Researcher: The target is a winged helix-turn-helix domain-containing protein from Nocardioides.

Target sequence: MDGVDPFDGHVWTLASGGDGILEVNAVRFDPATCRVWVDLEERPRLPPKQARMLGYLMANAGRVVSREELMLRVWRHRTWTSTKTVDVHVQWLRRSLGDTAEPRRFLTTVWGRGYRFELGTAPTTATAP

Starting minibinder: PSRKEAIKLFQELMEMIDDSELEEFLIETGDETSDFDLDNLEDFMRFIRLLLKFILRKRRRRR

Predicted structure:
């Protein structure tokens, strides 16, 4: 029974079926309970908005997600006219994940486009520069 | 203060800082802001006031 080491940089698709647990890069996240693990160590449970945003970003890992898309999917309200609240919540989420220094491990700002959850590819553990 | 006016001010202030400065602000104010609900107008206005104070301090350093 071969285990998959989360630090091997494996790529996960959306969780299917009943457990719904997402694993991308060194992050494991359970949307049903808002519990999160980084580097196999559990961190404080995420507040609901951060949890929803993390789940969406991890389910779309590797893709740049615009602030407008995050507003629609996470806030579910179209009445906000400023997407800058997304920026605040990304910084809060970064702190929750311990992703507080450049270069970011998990949540990258893609200037002029939005945010991306990094896949943490397997090549980075072998010989990557 | 209406929610529309607060949103406009928030947007203007956020355009004055980059991601690094926002992170710095949130670290400095984490004791106060970590439990804010930005959908709540009172919390939002408090957040805006703290952000403004931070920006004014940063501008003084640029002089």
């Amino acid at each position: 029974m071969d285990g998959v080491d989360p630090f091997d940089g494996h790529v996960w698709t959306l969780a299917s079926g009943g457990d719904g647990i997402l694993e991308v890069n060194a992050v494991r996240f359970d949307p049903a309970t808002c519990r999160v693990w980084v580097d196999l160590e559990e961190r404080p449970r995420l507040p609901p908005k951060q949890a929803r945003m993390l789940g969406y970003l991890m389910a779309n890992a590797g893709r740049v997600v615009s602030r407008e898309e995050l507003m629609l999917r996470v806030w579910r309200h179209r009445t906000w006219t400023s997407t800058k609240t997304v920026d605040v919540h990304v910084q809060w989420l970064r702190r929750s994940l311990g992703d507080t220094a450049e270069p970011r491990r998990f949540l990258t700002t893609v200037w002029g486009r939005g945010y991306r959850f990094e896949l943490g590819t397997a090549p980075t553990t072998a010989t990557a520069p | 203060p209406s929610r529309k006016e607060a949103i406009k001010l928030f947007q203007e202030l956020m355009e004055m800082i980059d991601d690094s400065e926002l992170e710095e602000f949130l670290i400095e104010t984490g004791d106060e802001t970590s439990d804010f609900d930005l959908d709540n107008l009172e919390d939002f206005m408090r957040f805006i006031r703290l952000l403004l104070k931070f920006i004014l301090r940063k501008r003084r350093r640029r002089r």

Modeller: All the structures and outcomes here are computed predictions, untested by experiment.

Researcher: What happens when the binder's Leu22 goes to Ile and Leu38 to Gln?

Modeller: The mutant ranks far worse than the starting design, our running best. Leu22, in helix 2, rests against the target's Asp87, Val88 and Gln91, and Leu38, in a loop, covers its Val88, His89 and Trp92. The mutant cannot be placed reliably. Polar Gln may suit that largely hydrophobic patch poorly, but either mutation could be responsible.

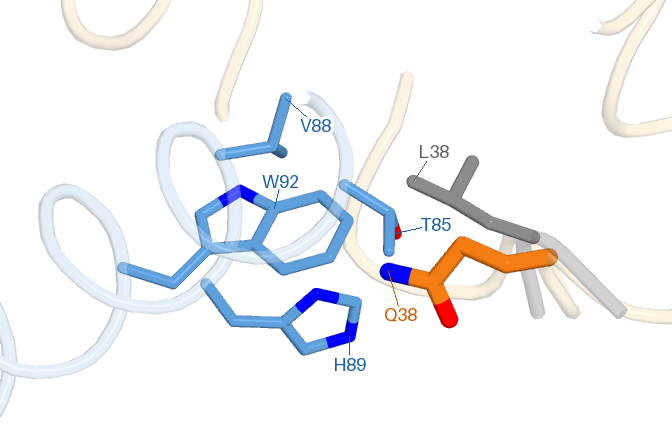
Leu38 to Gln, overlaid on the earlier pose near target Val88, His89 and Trp92, with the old side chain gray, the new one orange and target residues blue. Here and below, any dashes link polar atoms that lie close in one sampled model; the text follows the consensus of the predictions, so the two can differ.

Researcher: What about Glu23 to Tyr with Ile27 to Glu, both in helix 2?

Modeller: Predicted affinity is about the same. Tyr23 gives up a salt bridge to the target's Arg104, while Glu27 forms one with its Arg95, which Ile only grazed. Gains and losses may cancel, and the running best stays.

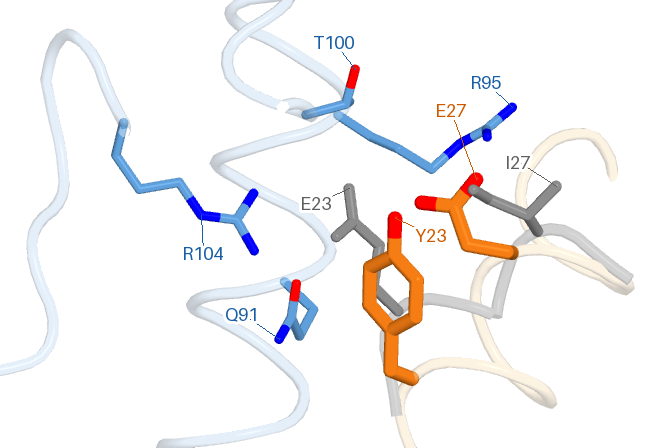
Glu23 to Tyr and Ile27 to Glu, with target Gln91, Arg95 and Arg104.

Researcher: And Glu23 to Pro alone?

Modeller: The ranking hardly moves. Pro still lies against the target's Gln91 but cannot pair with its Arg104, so that salt bridge appears dispensable.

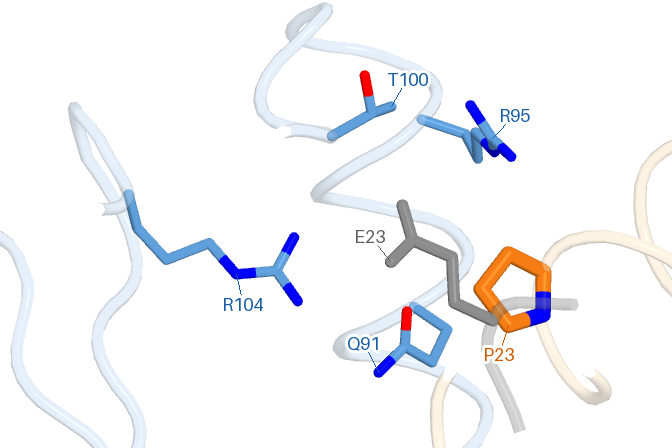
Glu23 to Pro, with target Gln91 and Arg104.

Researcher: How does Phe44 to Gly, in helix 3, fare?

Modeller: It is predicted to bind more weakly. The Phe ring sits against the target's Trp80, and without it no dependable pose emerges. Gly removes that aromatic contact and may also loosen the helix.

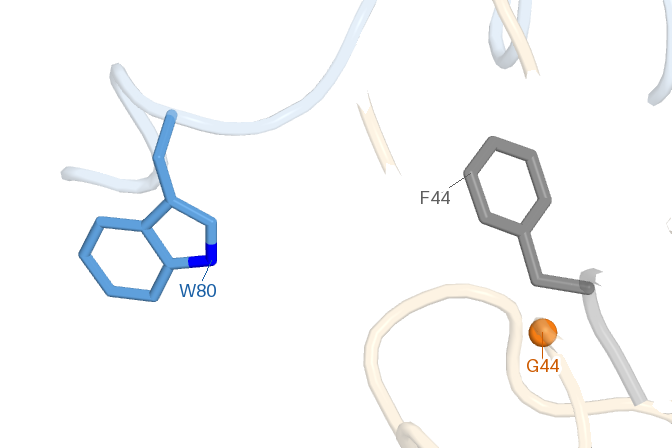
Phe44 to Gly, beside target Trp80.

Researcher: Take Leu22 to Ile, Glu23 to Gln and Gly30 to Leu together.

Modeller: Predicted affinity falls sharply, and the placement becomes uncertain. Gly30 only skirts the target's Arg95, and position 23 has already tolerated losing its charge. Ile22 recurs from the first mutant, so its branching near the backbone may fit badly against the target's Val88, though it is never tested alone.

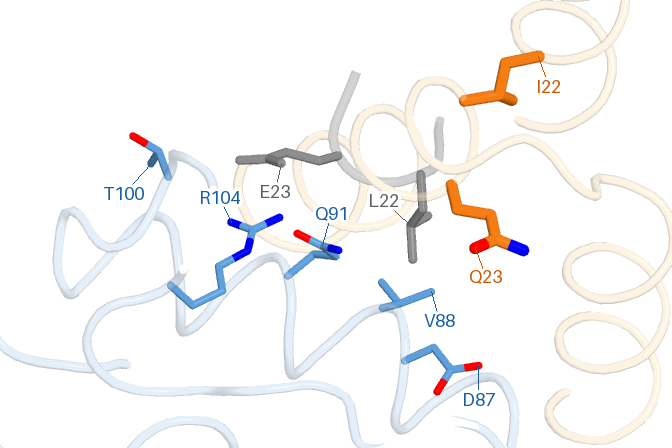
Leu22 to Ile and Glu23 to Gln, overlaid on the earlier pose near target Val88, Gln91 and Arg104.

Researcher: What do Arg3 to His, Met14 to Asp and Glu23 to Ile do?

Modeller: They rank far worse, with no trustworthy pose. In helix 1, Arg3 leans on the target's Trp80 and Met14 on its Lys84 and Val88. Asp14 would bring a charge to a greasy contact, a plausible cost that cannot be separated from the other mutations.

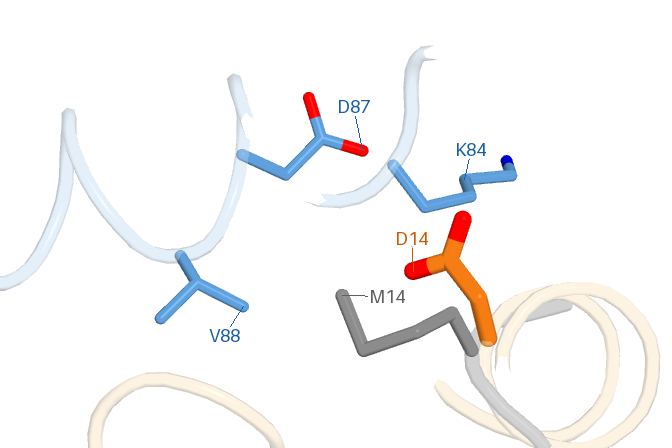
Met14 to Asp, overlaid on the earlier pose near target Lys84, Asp87 and Val88.

Researcher: And Glu23 to Lys with Leu26 to Phe?

Modeller: There is no real change in rank. Lys23 pairs with the target's Glu102 but sits near its like-charged Arg104. Phe26, in helix 2, keeps Leu's contacts with target Gln91 and Trp92 and reaches Val88, which the binder's Leu22 lets go. The larger ring seems to fit without a net benefit.

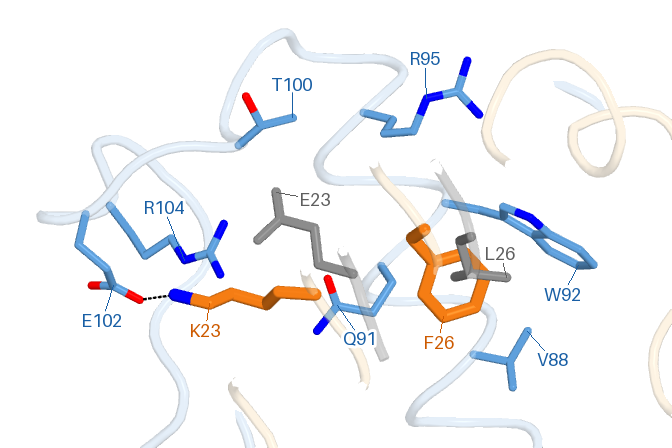
Leu26 to Phe and Glu23 to Lys, with target Val88, Gln91, Trp92, Glu102 and Arg104.

Researcher: How about Asp19 to Leu with Leu22 to Asn?

Modeller: This mutant comes out level with the running best. Asn22 makes no lasting contact, but Leu19, also in helix 2, settles onto the target's Val88 and Gln91, where Asp had little hold. One leucine may be standing in for the other.

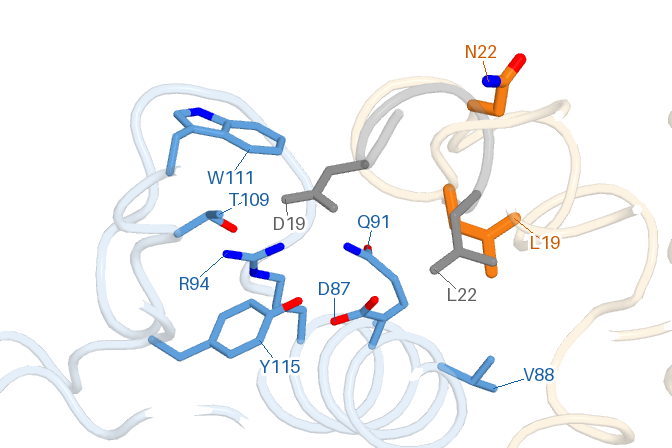
Asp19 to Leu and Leu22 to Asn, with target Asp87, Val88, Gln91 and Trp111.

Researcher: What comes of Leu26 to His, Asp39 to Thr and Phe47 to Leu?

Modeller: Predicted affinity is far lower, and the binder finds no reliable position. Leu26 and helix 3's Phe47 both touch the target's Trp92, while Asp39, in the loop, forms a salt bridge with its Lys49. Hydrophobic cover and a charge pair are disturbed together, so the blame cannot be assigned.

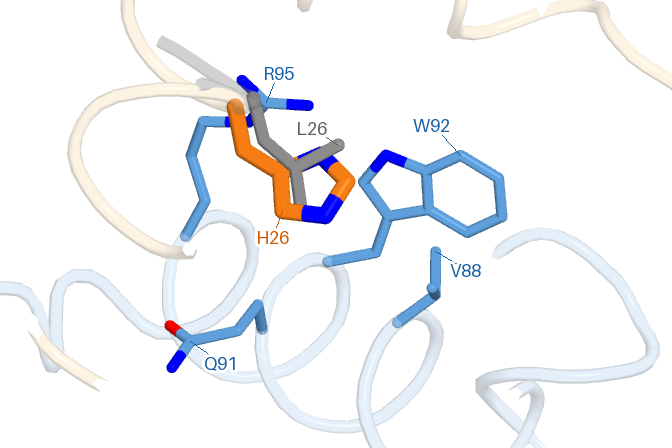
Leu26 to His, overlaid on the earlier pose near target Gln91, Trp92 and Arg95.

Researcher: Consider Asp19 to Asn, Leu22 to Tyr and Gly30 to Tyr.

Modeller: That ranks worse, and its pose is uncertain. Positions 19 and 30 had only glancing contacts, whereas Leu22 fitted against the target's Val88 and Gln91. Either tyrosine might be too bulky, and Asn19 offers no hydrophobic substitute for Leu22.

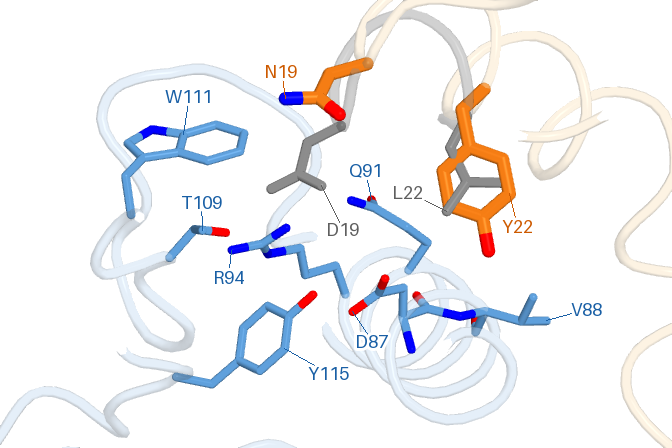
Leu22 to Tyr and Asp19 to Asn, with target Asp87, Val88 and Gln91.

Researcher: What about Met14 to Tyr and Leu38 to Trp?

Modeller: The mutant is predicted to bind far more weakly and has no convincing pose. Both original side chains meet the target's Val88. Large, rigid rings may crowd that spot, which suggests hydrophobicity is not enough without the right shape.

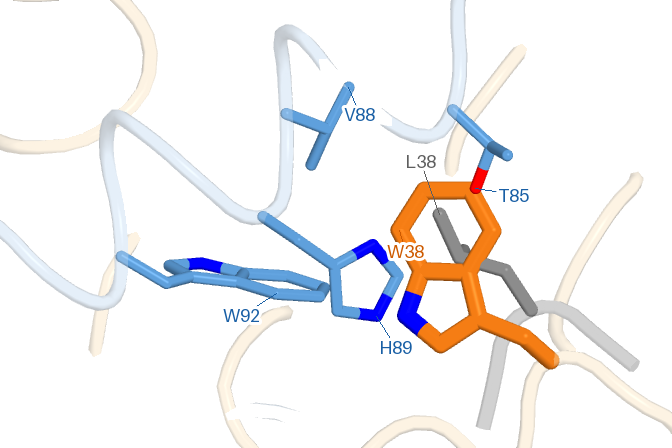
Leu38 to Trp, overlaid on the earlier pose near target Val88, His89 and Trp92.

Researcher: And Leu22 to Asn by itself?

Modeller: Predicted affinity falls. With Leu gone from the target's Asp87, Val88 and Gln91, the pose becomes doubtful. The same mutation cost nothing overall alongside Leu19, which supports the idea that this patch needs a fitting hydrophobic side chain from one position or the other.

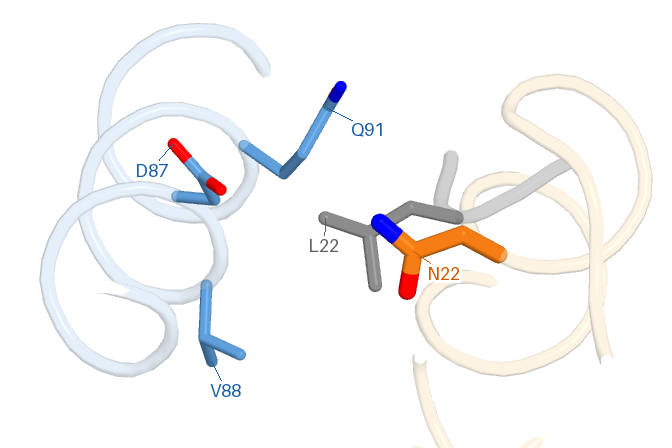
Leu22 to Asn, with target Asp87, Val88 and Gln91.

Researcher: How do Ile27 to Glu and Ser34 to Gln, in helix 2, compare?

Modeller: They rank better, and this mutant becomes the running best. Glu27 again forms a salt bridge with the target's Arg95, while Gln34 brushes its Pro47 and Gln50 where Ser brushed Arg95. The charge pair may help, but Glu27 brought no net gain alongside Tyr23, so neither mutation earns sole credit.

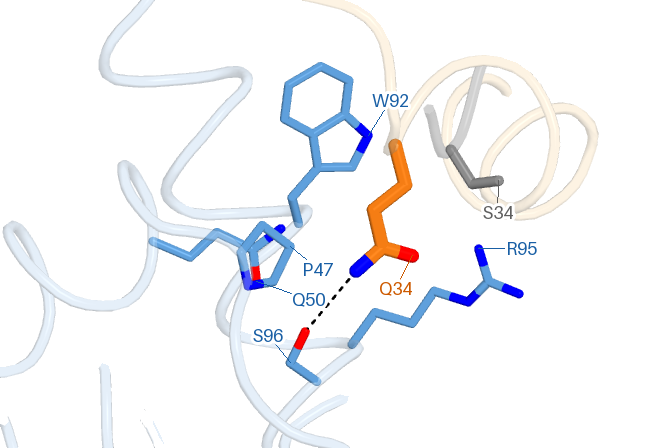
Ser34 to Gln, with target Pro47, Gln50 and Arg95.

Researcher: On that design, what does Asp39 to Asn do?

Modeller: Predicted affinity is lower. Asp has a salt bridge to the target's Lys49 and both hydrogen-bonds to and rests against its Trp80, whereas Asn keeps only a faint touch on Lys49. The two are nearly the same size, so the negative charge probably matters.

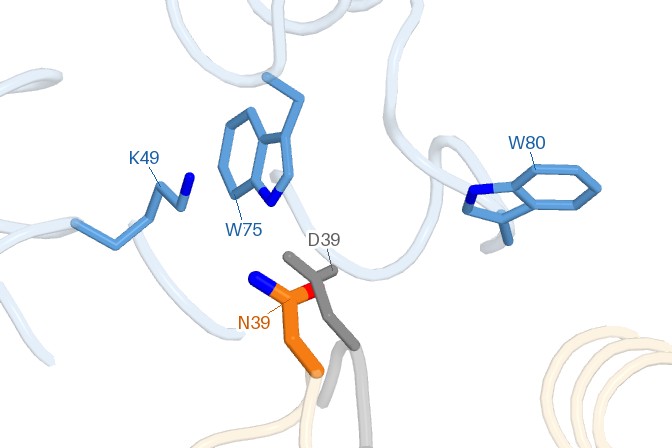
Asp39 to Asn, with target Lys49, Trp75 and Trp80.

Researcher: And Leu26 to Ile?

Modeller: Predicted affinity rises greatly, making this the running best. Ile keeps the contacts with target Gln91 and Trp92 and drops the one with Val88. Further along helix 2, Thr33 now lies against Trp92 and hydrogen-bonds to it, and Gln34 hydrogen-bonds to the target's Gln50. The changed shape may let the helix seat more closely.

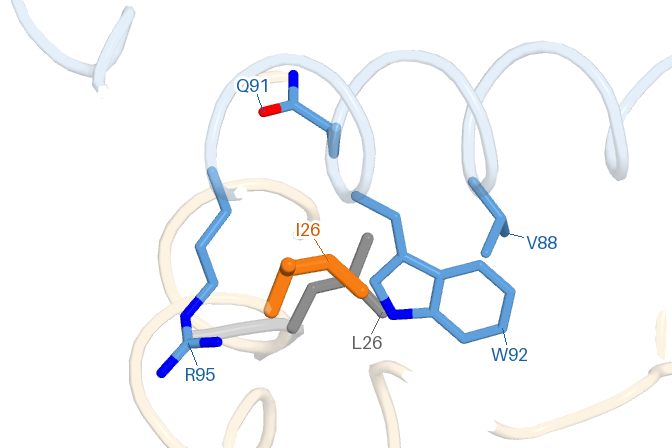
Leu26 to Ile, with target Val88, Gln91, Trp92 and Arg95.

Researcher: What follows from Gly30 to Ala, Gln34 to Ser and Ile48 to Val?

Modeller: The mutant ranks far worse. In the running best, Gln34 hydrogen-bonds to the target's Gln50, Arg95, Ser96 and the backbone of Trp92, and the shorter Ser loses those bonds. Ala30 presses against target Arg95, and position 48, in helix 3, stays off the interface. Lost bonds, crowding or altered binder packing could each contribute.

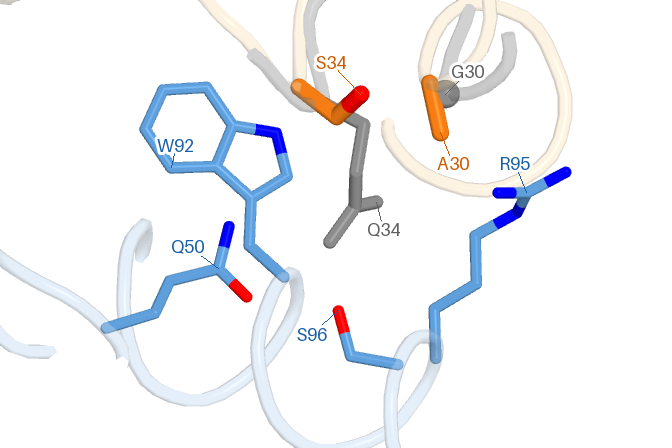
Gln34 to Ser and Gly30 to Ala, with target Gln50, Trp92, Arg95 and Ser96.

Researcher: Next, take Gln11 to Asp, Asp31 to Glu and Gln34 to Phe.

Modeller: Predicted affinity is essentially unchanged, so the running best stays. Asp11, in helix 1, hydrogen-bonds to the target's Ser82, which Gln merely touched, and meets its Lys84. Glu31 loses Asp's salt bridge to target Arg95, and Phe34 trades the hydrogen bonds for contact with target Pro47. Those bonds can evidently be replaced or offset, so their loss may not fully explain the previous mutant.

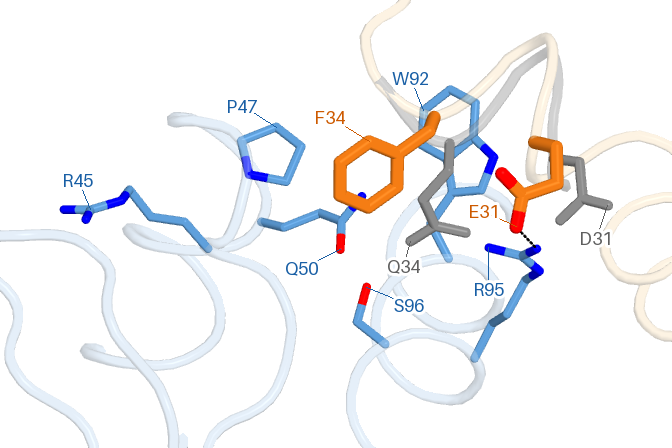
Gln34 to Phe and Asp31 to Glu, with target Pro47, Gln50 and Arg95.

Researcher: What about Phe10 to Leu with Ile26 to Thr?

Modeller: Binding is predicted to be far weaker. Phe10, in helix 1, spans the target's Lys84, Thr85 and Val88, while Leu only skims the first two. Thr26 still meets target Gln91 and Trp92 but is smaller and more polar, and the binder's Leu22 slips off Val88. Thinner hydrophobic cover is a likely cause, from either mutation or both.

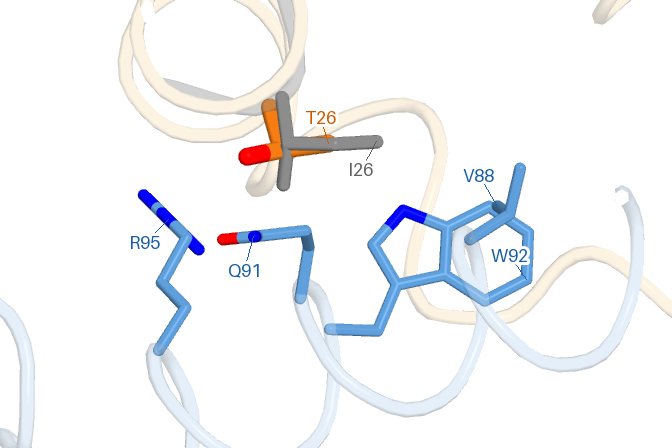
Ile26 to Thr, with target Val88, Gln91 and Trp92.

Researcher: And Gln11 to Asp, Asp35 to Gln and Leu41 to Thr?

Modeller: This mutant ranks better and becomes the running best. Asp11 again hydrogen-bonds to the target's Ser82 and lies against its Lys84, a suitable neighbour for an acid. Position 35 only grazes target Pro47 either way, position 41 stays clear, and Gln34 gains close contact with target Gln50. Asp11 is the most visible change but is not isolated.

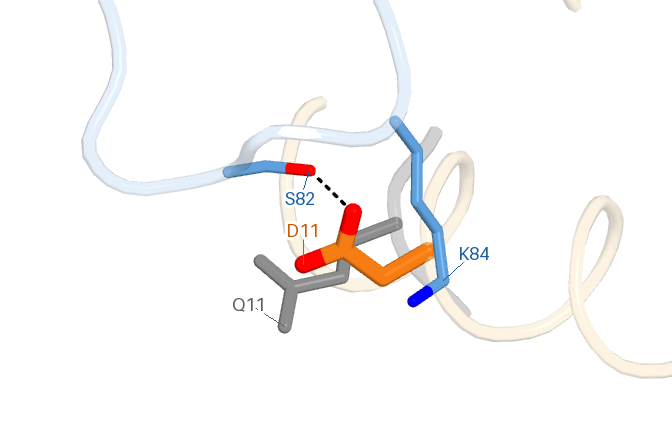
Gln11 to Asp, with target Ser82 and Lys84.

Researcher: Which design is best overall?

Modeller: That one, which ranks far better than the start and has a confidently predicted interface. It carries Gln11 to Asp, Leu26 to Ile, Ile27 to Glu, Ser34 to Gln, Asp35 to Gln and Leu41 to Thr.

Final sequence: PSRKEAIKLFDELMEMIDDSELEEFIEETGDETQQFDLDNTEDFMRFIRLLLKFILRKRRRRR

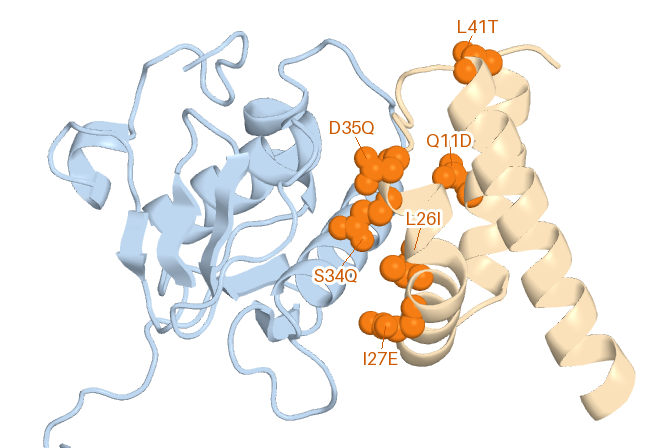
The final complex, with the target pale blue, the binder pale orange and side chains that differ from the start as orange spheres.

Researcher: What does this target want from a binder?

Modeller: The predictions favor well-fitted hydrophobic cover over the target helix bearing Val88 and Trp92, supplied by the binder's Phe10, Met14, Leu22, Ile26, Leu38 and Phe47. Ile26 gives the clearest single gain. Leu suits position 22, although Leu19 can compensate for its loss. Near the target's Trp80, they favor keeping the binder's Phe44.

Around that core, they favor an acid at binder position 39 for the target's Lys49. More tentatively, they favor acids at 27 and 31 near its Arg95, Asp11 by its Ser82, and Gln34 reaching its Gln50 and Ser96. Position 23 is permissive.

They disfavor Gly44, Asn39 and uncompensated Asn22. On evidence from combined mutations only, they also disfavor Ile22, a smaller side chain at 10, polar or charged replacements in the core, and bulky rings at 14, 22 or 38.